What makes a better minibinder for a UspA domain protein

The target is a UspA domain-containing protein from Aquificota, and the sequence used here may be a single domain of it.

Target sequence: MVKIQKILVNIDLTTSAVKAVEWGKTLASLSNAELILFYDMEEVKSVGDYANLFAFPVEVDLEEKTKEKVKKALERYLKDFEGKFKYEFFCCGKDNLSKYIQENNVDLAILSEKYMSAVSKISCPVLITK

Starting binder, 82 residues: GKEEILSAITSLVSQILFTLLGAEFEVEATLNDDGTVTVKVKPLTDSKKSKNRKRLKKFLKKAIKKRLKIEYKLYILFEDDN

Backbone model:
Amino acid sequence: MVKIQKILVNIDLTTSAVKAVEWGKTLASLSNAELILFYDMEEVKSVGDYANLFAFPVEVDLEEKTKEKVKKALERYLKDFEGKFKYEFFCCGKDNLSKYIQENNVDLAILSEKYMSAVSKISCPVLITK
Amino acid sequence: GKEEILSAITSLVSQILFTLLGAEFEVEATLNDDGTVTVKVKPLTDSKKSKNRKRLKKFLKKAIKKRLKIEYKLYILFEDDN
């Protein structure tokens, strides 16, 4: 029997990310696993880079403000979840995701379609949500 | 393919808008018969109307083209545009 202690869910705040969080909550509840909610900070850096390149004003401390916004946006999806969960905000890209998964002994990763190309580098089973 | 590109546009727009505005949006990209792409944006939660709507649309078009390297002519439509 496979023992699942840590489930990582990628959050990109699209419609598929809502499904991924719900799948993660369900599987973590069934297995008594910790839920790790991962938001890739590369997207925030990219927005900052585009804003500089195209002279579009952005708020000060965009990265820290975005972490706060992500936590706030997810509160409504997590308030009925009774298990352990934590947020992870790290940069940058798919290599750092696979490194995190290996180094932190993640047992299952629930990722959106944009991570399909990274699956071969991930050391645990992966569930891709659409 | 066309569906993959449209999906990438909706994902990118949703993330840019969330990062900039802190709100969740329903985003739909469609390929029109004339070969242009329309991106429709609808708020999913209570959100404040952007003060620089024209500038934001221009920024979104530039970011999409820079990130995805596409040549489609893009129209960005917010639900409350008038």

The site is formed mostly by helices and loops. The binder's first helix lies against target Leu13, Glu43, Val47 and the stretch around Lys69, while its second helix meets target Tyr50, Phe54 and Phe56. All structures and effects come from computer prediction, and none has been confirmed by experiment. Every mutation is made in the binder, and each design is built on and compared with the working design, the highest ranked up to that point.

1. Ile16 rests against target Val47, and Arg67 forms a salt bridge with target Glu43 while touching Tyr50. What do Ile16Tyr and Arg67Ile do together? Prediction: The design ranks higher, and both mutations enter the working design. Tyr16 keeps the Val47 contact and hydrogen bonds to the side chain and backbone of target Ser46. Ile67 retains Tyr50 but loses the salt bridge. The new hydrogen bonds may explain the gain, though this pair cannot separate the two effects.

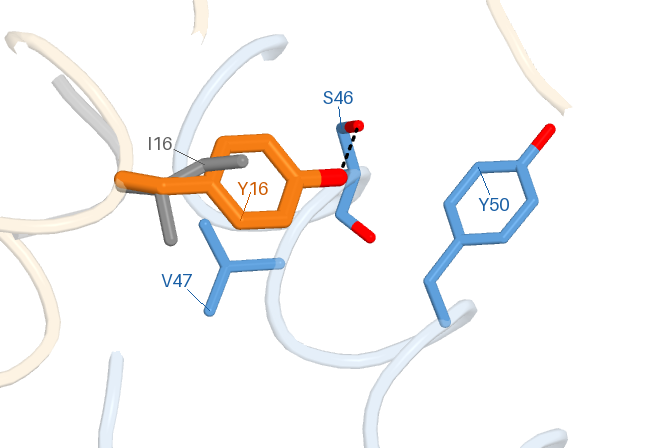
Ile16Tyr beside target Ser46, Val47 and Tyr50, with the old side chain in gray, the new one in orange and target residues in blue. Each close-up shows one of several predicted models, with close polar atoms joined by dashes; some don't hold up in repeat predictions, and the text doesn't count them.

2. Tyr16 hydrogen bonds to target Ser46. Thr19 touches target Val47 and Leu62 and makes a backbone hydrogen bond to Lys69. How do Tyr16Ile and Thr19Trp fare? Prediction: The effect is strongly negative, and the binder has no reliable placement on the target. Isoleucine cannot make tyrosine's side-chain hydrogen bonds, and tryptophan may be too bulky for position 19, but either could be responsible.

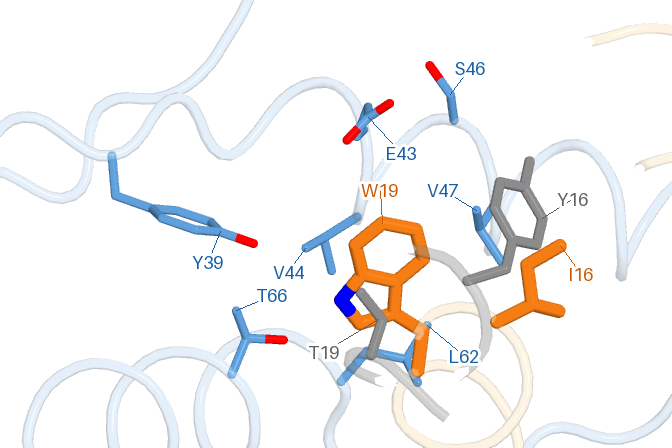
Thr19Trp and Tyr16Ile with target Glu43, Val44, Ser46, Val47 and Leu62.

3. Tyr16 contacts target Ser46 and Val47, and Lys62, in the second helix, lies against target Phe54. What follows from Tyr16Val with Lys62Leu? Prediction: This design ranks far lower. Val16 reaches only Val47, while Leu62 touches both Tyr50 and Phe54. Contacts shift elsewhere too, and binder Thr19 loses its backbone bond to target Lys69. Losing the hold on Ser46 is a plausible cause, although Leu62 may contribute.

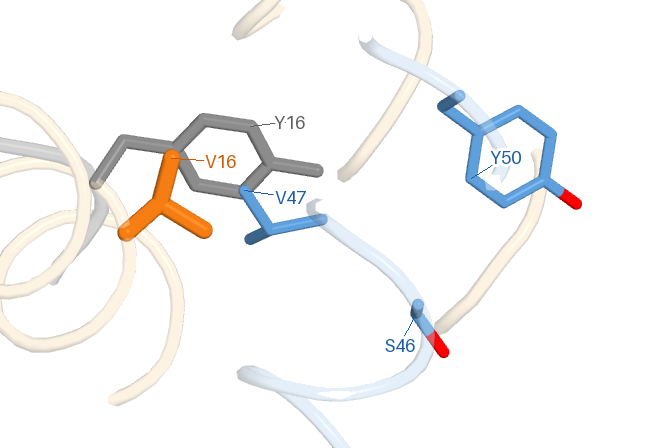
Tyr16Val beside target Ser46, Val47 and Tyr50.

4. In the first helix, Ser11 only grazes target Thr14, and Leu21 has no consistent partner on the target. What is the effect of Ser11Asn and Leu21Pro? Prediction: The ranking falls sharply, and the modelled complex becomes uncertain. The old contacts do not explain this. Proline lacks the backbone NH that helices rely on, so it may distort this one, but it is not tested apart from Asn11.

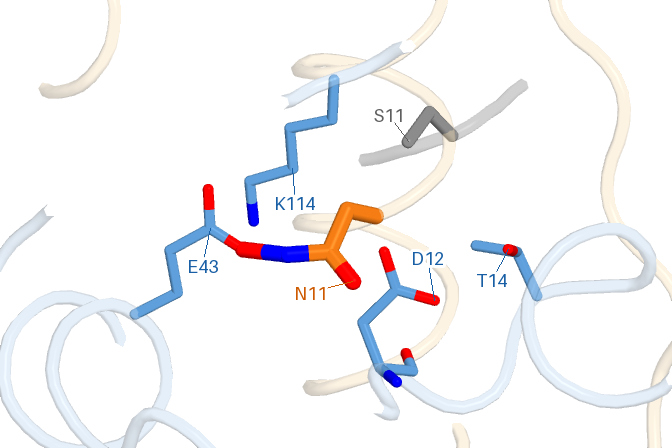
Ser11Asn near target Asp12, Thr14, Glu43 and Lys114.

5. Thr19 sits against target Val47 and Leu62, with its backbone bonded to Lys69. What does Thr19Ile do alone? Prediction: The effect is positive, and Ile19 joins the working design. It keeps those contacts and adds target Glu43 and Val44. Isoleucine is branched like threonine but larger and wholly nonpolar, so it probably fills this largely hydrophobic hollow more completely.

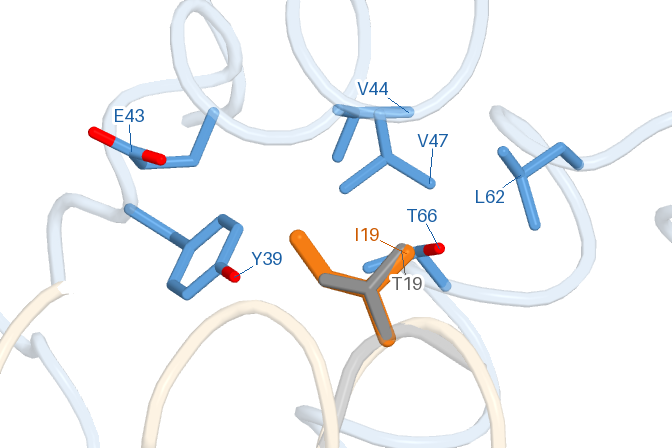
Thr19Ile among target Tyr39, Glu43, Val44, Val47, Leu62 and Thr66.

6. Tyr16 lies across target Ser46 and Val47 and hydrogen bonds to the serine. How does Tyr16Ile rank with Ile19 in place? Prediction: It ranks far lower. Ile16 merely brushes Val47, and the bonds to Ser46 are gone. This single mutation shows that tyrosine matters here, probably through its reach and its hydroxyl, and suggests that it drove the gain in design 1.

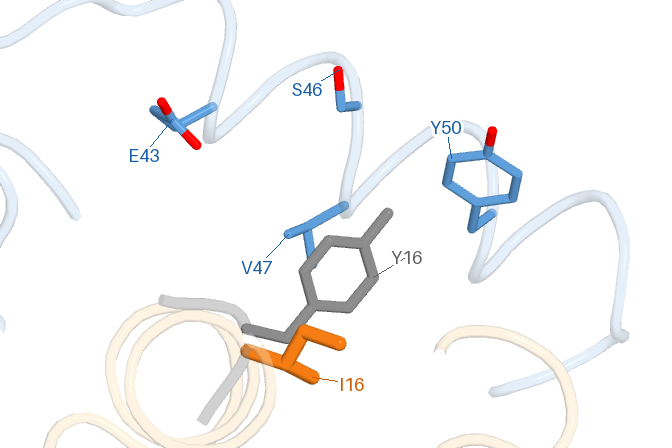
Tyr16Ile beside target Glu43, Ser46, Val47 and Tyr50.

7. Leu56, in the second helix, leans on target Phe56. What happens with Leu56Glu? Prediction: The design ranks lower. Glu56 still touches the ring, but neighboring binder Arg55 loses its hydrogen bond to the backbone of target Ala55. A carboxylate is costly to shield from water and is likely a poorer partner than leucine for an aromatic surface.

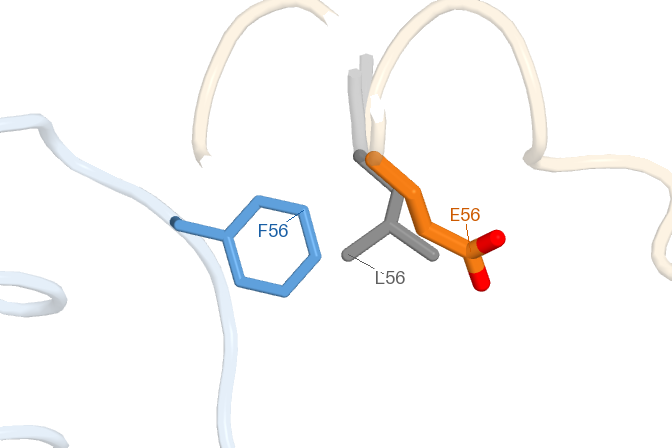
Leu56Glu beside target Phe56.

8. Leu12 makes only glancing contact with target Glu43, and Pro43, in a binder strand, has no regular contact with the target. What comes of Leu12Phe with Pro43Ala? Prediction: The effect is negative. Neither new residue engages the target consistently, so the contacts say little about why. A change in the binder's own folding is possible, and neither mutation can be singled out.

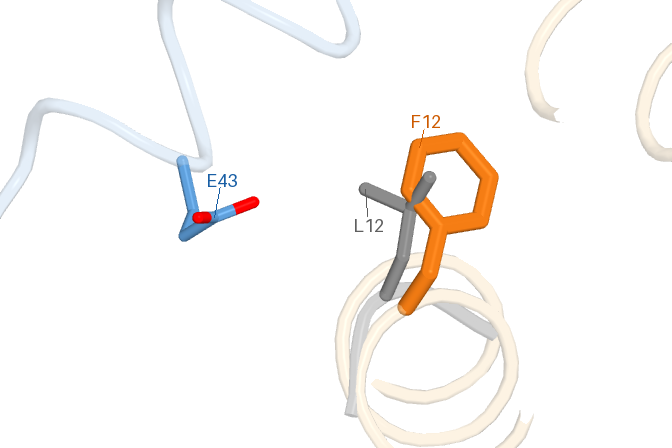
Leu12Phe near target Glu43.

9. Tyr16 bonds to target Ser46, and Phe18 nestles among target Leu13, Lys69, Val70 and Ala73. How do Tyr16Ser and Phe18Met compare with them? Prediction: The pair ranks much lower. Ser16 scarcely reaches Val47, and Met18 keeps only Leu13 and Lys69. A new hydrogen bond from binder Ser11 to target Lys114 does not rescue the design. Serine's hydroxyl seems to sit on too short a side chain to replace tyrosine's, and methionine may add to the loss.

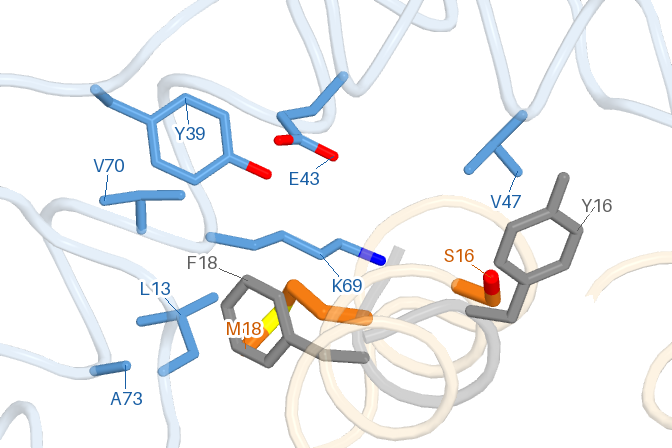
Phe18Met and Tyr16Ser with target Leu13, Val47, Lys69, Val70 and Ala73.

10. Gln15 rests on target Glu43, and Tyr16 on target Ser46 and Val47. What do Gln15Glu and Tyr16Ile bring? Prediction: The effect is large and negative. Glu15 gains a hydrogen bond to target Tyr39 but places its negative charge near that of Glu43, while Ile16 hardly meets Val47. Tyr16Ile already causes a large drop alone, so the effect of Glu15 remains unclear.

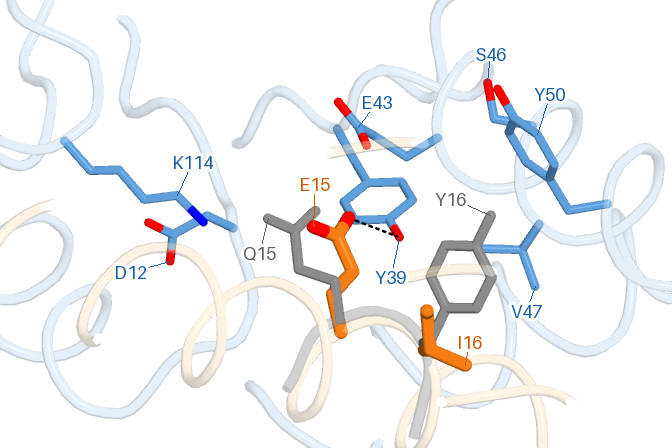
Gln15Glu and Tyr16Ile with target Tyr39, Glu43, Ser46 and Val47.

11. Tyr16 offers target Ser46 and Val47 both a ring and a hydroxyl. Where does Tyr16Gln rank? Prediction: It ranks lower, though the drop is smaller than with isoleucine. Gln16 touches Val47 but forms no hydrogen bond to Ser46. Its length may preserve some packing, yet a flexible polar side chain appears unable to stand in for the rigid ring and its hydroxyl.

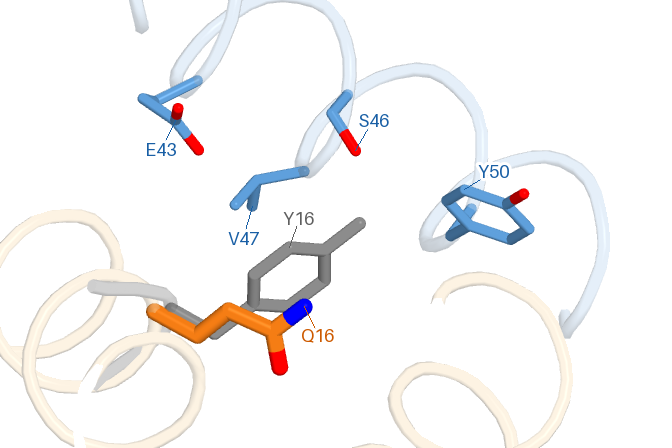
Tyr16Gln beside target Glu43, Ser46, Val47 and Tyr50.

12. Glu24, in a loop, forms a salt bridge with target Arg76, and Ile67 touches target Tyr50. What results from Glu24Phe and Ile67Arg? Prediction: The design ranks higher, and both mutations pass into the working design. Phe24 gives up the salt bridge and settles among target Leu13, Thr14, Ala17, Val18, Ala73 and Leu74. Arg67 keeps Tyr50 and pairs with target Glu42 and Glu43. Binder Ser11 and Ser14 gain hydrogen bonds to target Lys114 and the Leu13 backbone, respectively, while Tyr16 loses its bond to the Ser46 backbone. Filling a nonpolar pocket and matching an acidic patch could both help, and their shares are unknown.

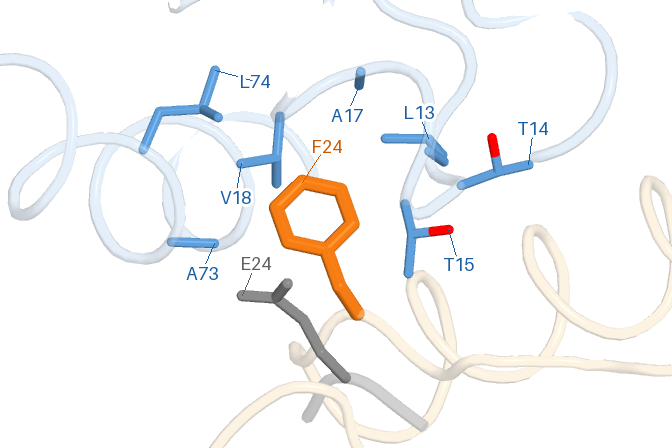
Glu24Phe among target Leu13, Thr14, Ala17, Val18, Ala73 and Leu74.

13. Arg55 hydrogen bonds to the backbone of target Ala55 and lies along Phe56 and Pro57. What does Arg55Ser do? Prediction: The ranking is about the same, and the working design keeps arginine. Ser55 retains only a faint contact with Phe56. The lost interactions seem to count for little, perhaps because they lie at an edge exposed to water.

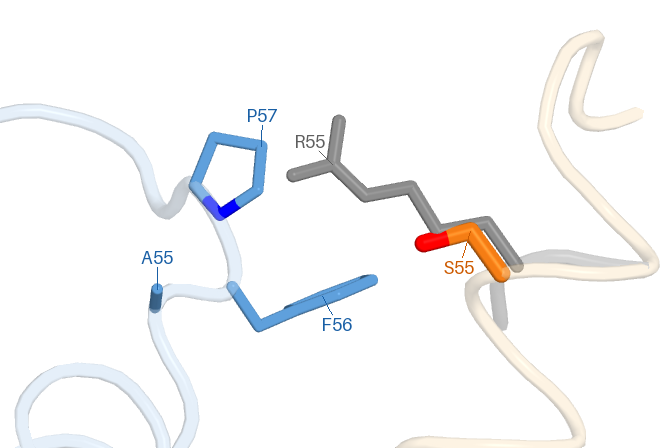
Arg55Ser beside target Ala55, Phe56 and Pro57.

14. Thr45, in a binder loop, touches target Arg76. How does Thr45Ala fare? Prediction: The effect is essentially neutral, and the mutation is not kept. Ala45 only skims Arg76, which suggests that this contact contributes little.

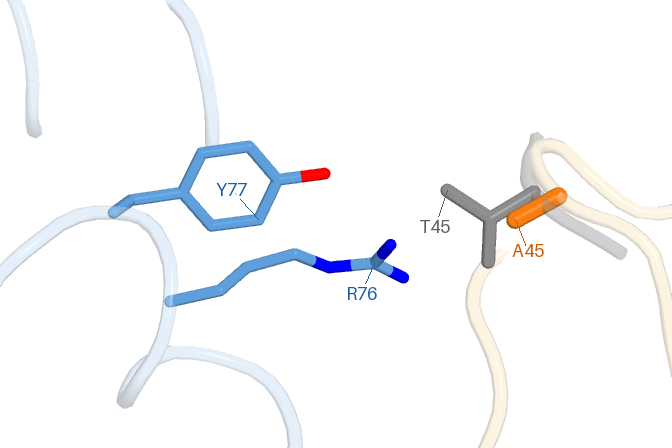
Thr45Ala near target Arg76 and Tyr77.

15. Ile19 is now surrounded by target Leu13, Glu43, Val44, Val47 and Leu62. What is the effect of Ile19Lys? Prediction: The design ranks far lower, with no dependable bound arrangement. Although Glu43 is close, lysine probably has to bury its charge among nonpolar side chains. That fits the earlier gain on replacing polar threonine with isoleucine.

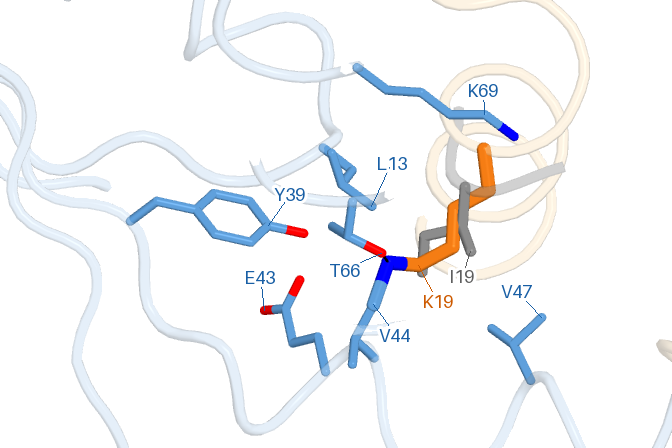
Ile19Lys among target Leu13, Glu43, Val44, Val47 and Lys69.

16. Lys66 lies against target Tyr50 and Leu53. What happens with Lys66Ala? Prediction: The ranking hardly moves, and lysine stays. Ala66 still touches Tyr50 but not Leu53, and binder Tyr16 loses its contact with Tyr50. Neither the length nor the charge of this lysine appears necessary.

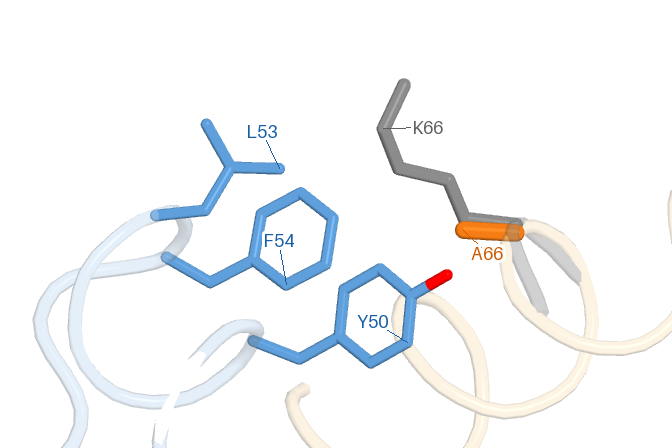
Lys66Ala beside target Tyr50, Leu53 and Phe54.

17. Phe18 contacts target Leu13, Lys69, Val70 and Ala73, and Leu44, in a loop, touches target Thr15. What follows from Phe18Tyr with Leu44Tyr? Prediction: The effect is negative. Tyr18 gains a hydrogen bond to the Lys69 backbone but loses Val70 and Ala73, and Tyr44 finds no lasting partner. Binder Ser11 and Ser14 also lose their hydrogen bonds to the target. The added hydroxyl may unseat the ring at position 18, though Tyr44 could share the responsibility.

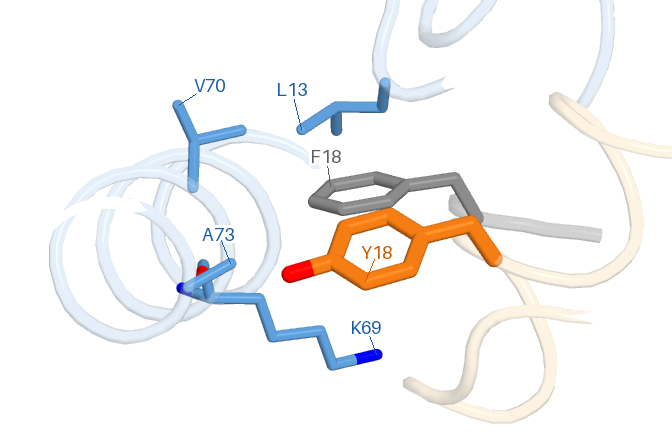
Phe18Tyr among target Leu13, Lys69, Val70 and Ala73.

Design 12 is the best overall. It ranks far higher than the start and has a confidently predicted interface. It carries Ile16Tyr, Thr19Ile and Glu24Phe, with position 67 back at its original arginine.

Final binder sequence: GKEEILSAITSLVSQYLFILLGAFFEVEATLNDDGTVTVKVKPLTDSKKSKNRKRLKKFLKKAIKKRLKIEYKLYILFEDDN

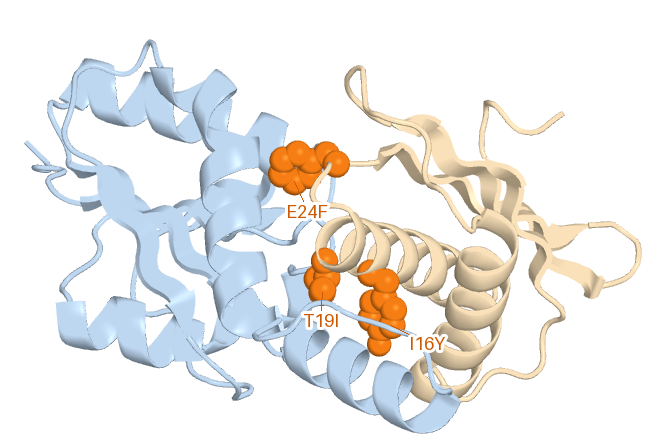
The final complex, with the target in pale blue, the binder in pale orange and the side chains that differ from the start as orange spheres.

The predictions favor a first helix with tyrosine at position 16, covering target Val47 and hydrogen bonding to Ser46, and a compact hydrophobic residue such as isoleucine at 19, against target Val44, Val47 and Leu62. Single mutations support both choices. Evidence from paired mutations also favors phenylalanine at 18 against target Val70 and Ala73, phenylalanine at 24 in the pocket by target Val18 and Leu74, and, less certainly, arginine at 67 facing target Glu42 and Glu43.

In the second helix, the predictions prefer nonpolar leucine at 56 against target Phe56. Binder Phe59 spans target Tyr50, Ala51, Phe54 and Phe56 but is never varied. Binder positions 45, 55 and 66 each tolerate a smaller side chain. The predictions argue against replacing Tyr16 with a shorter, nonaromatic residue, or placing lysine at 19 or glutamate at 56. Tryptophan at 19 and proline at 21 also call for caution, though each is tested only alongside another mutation.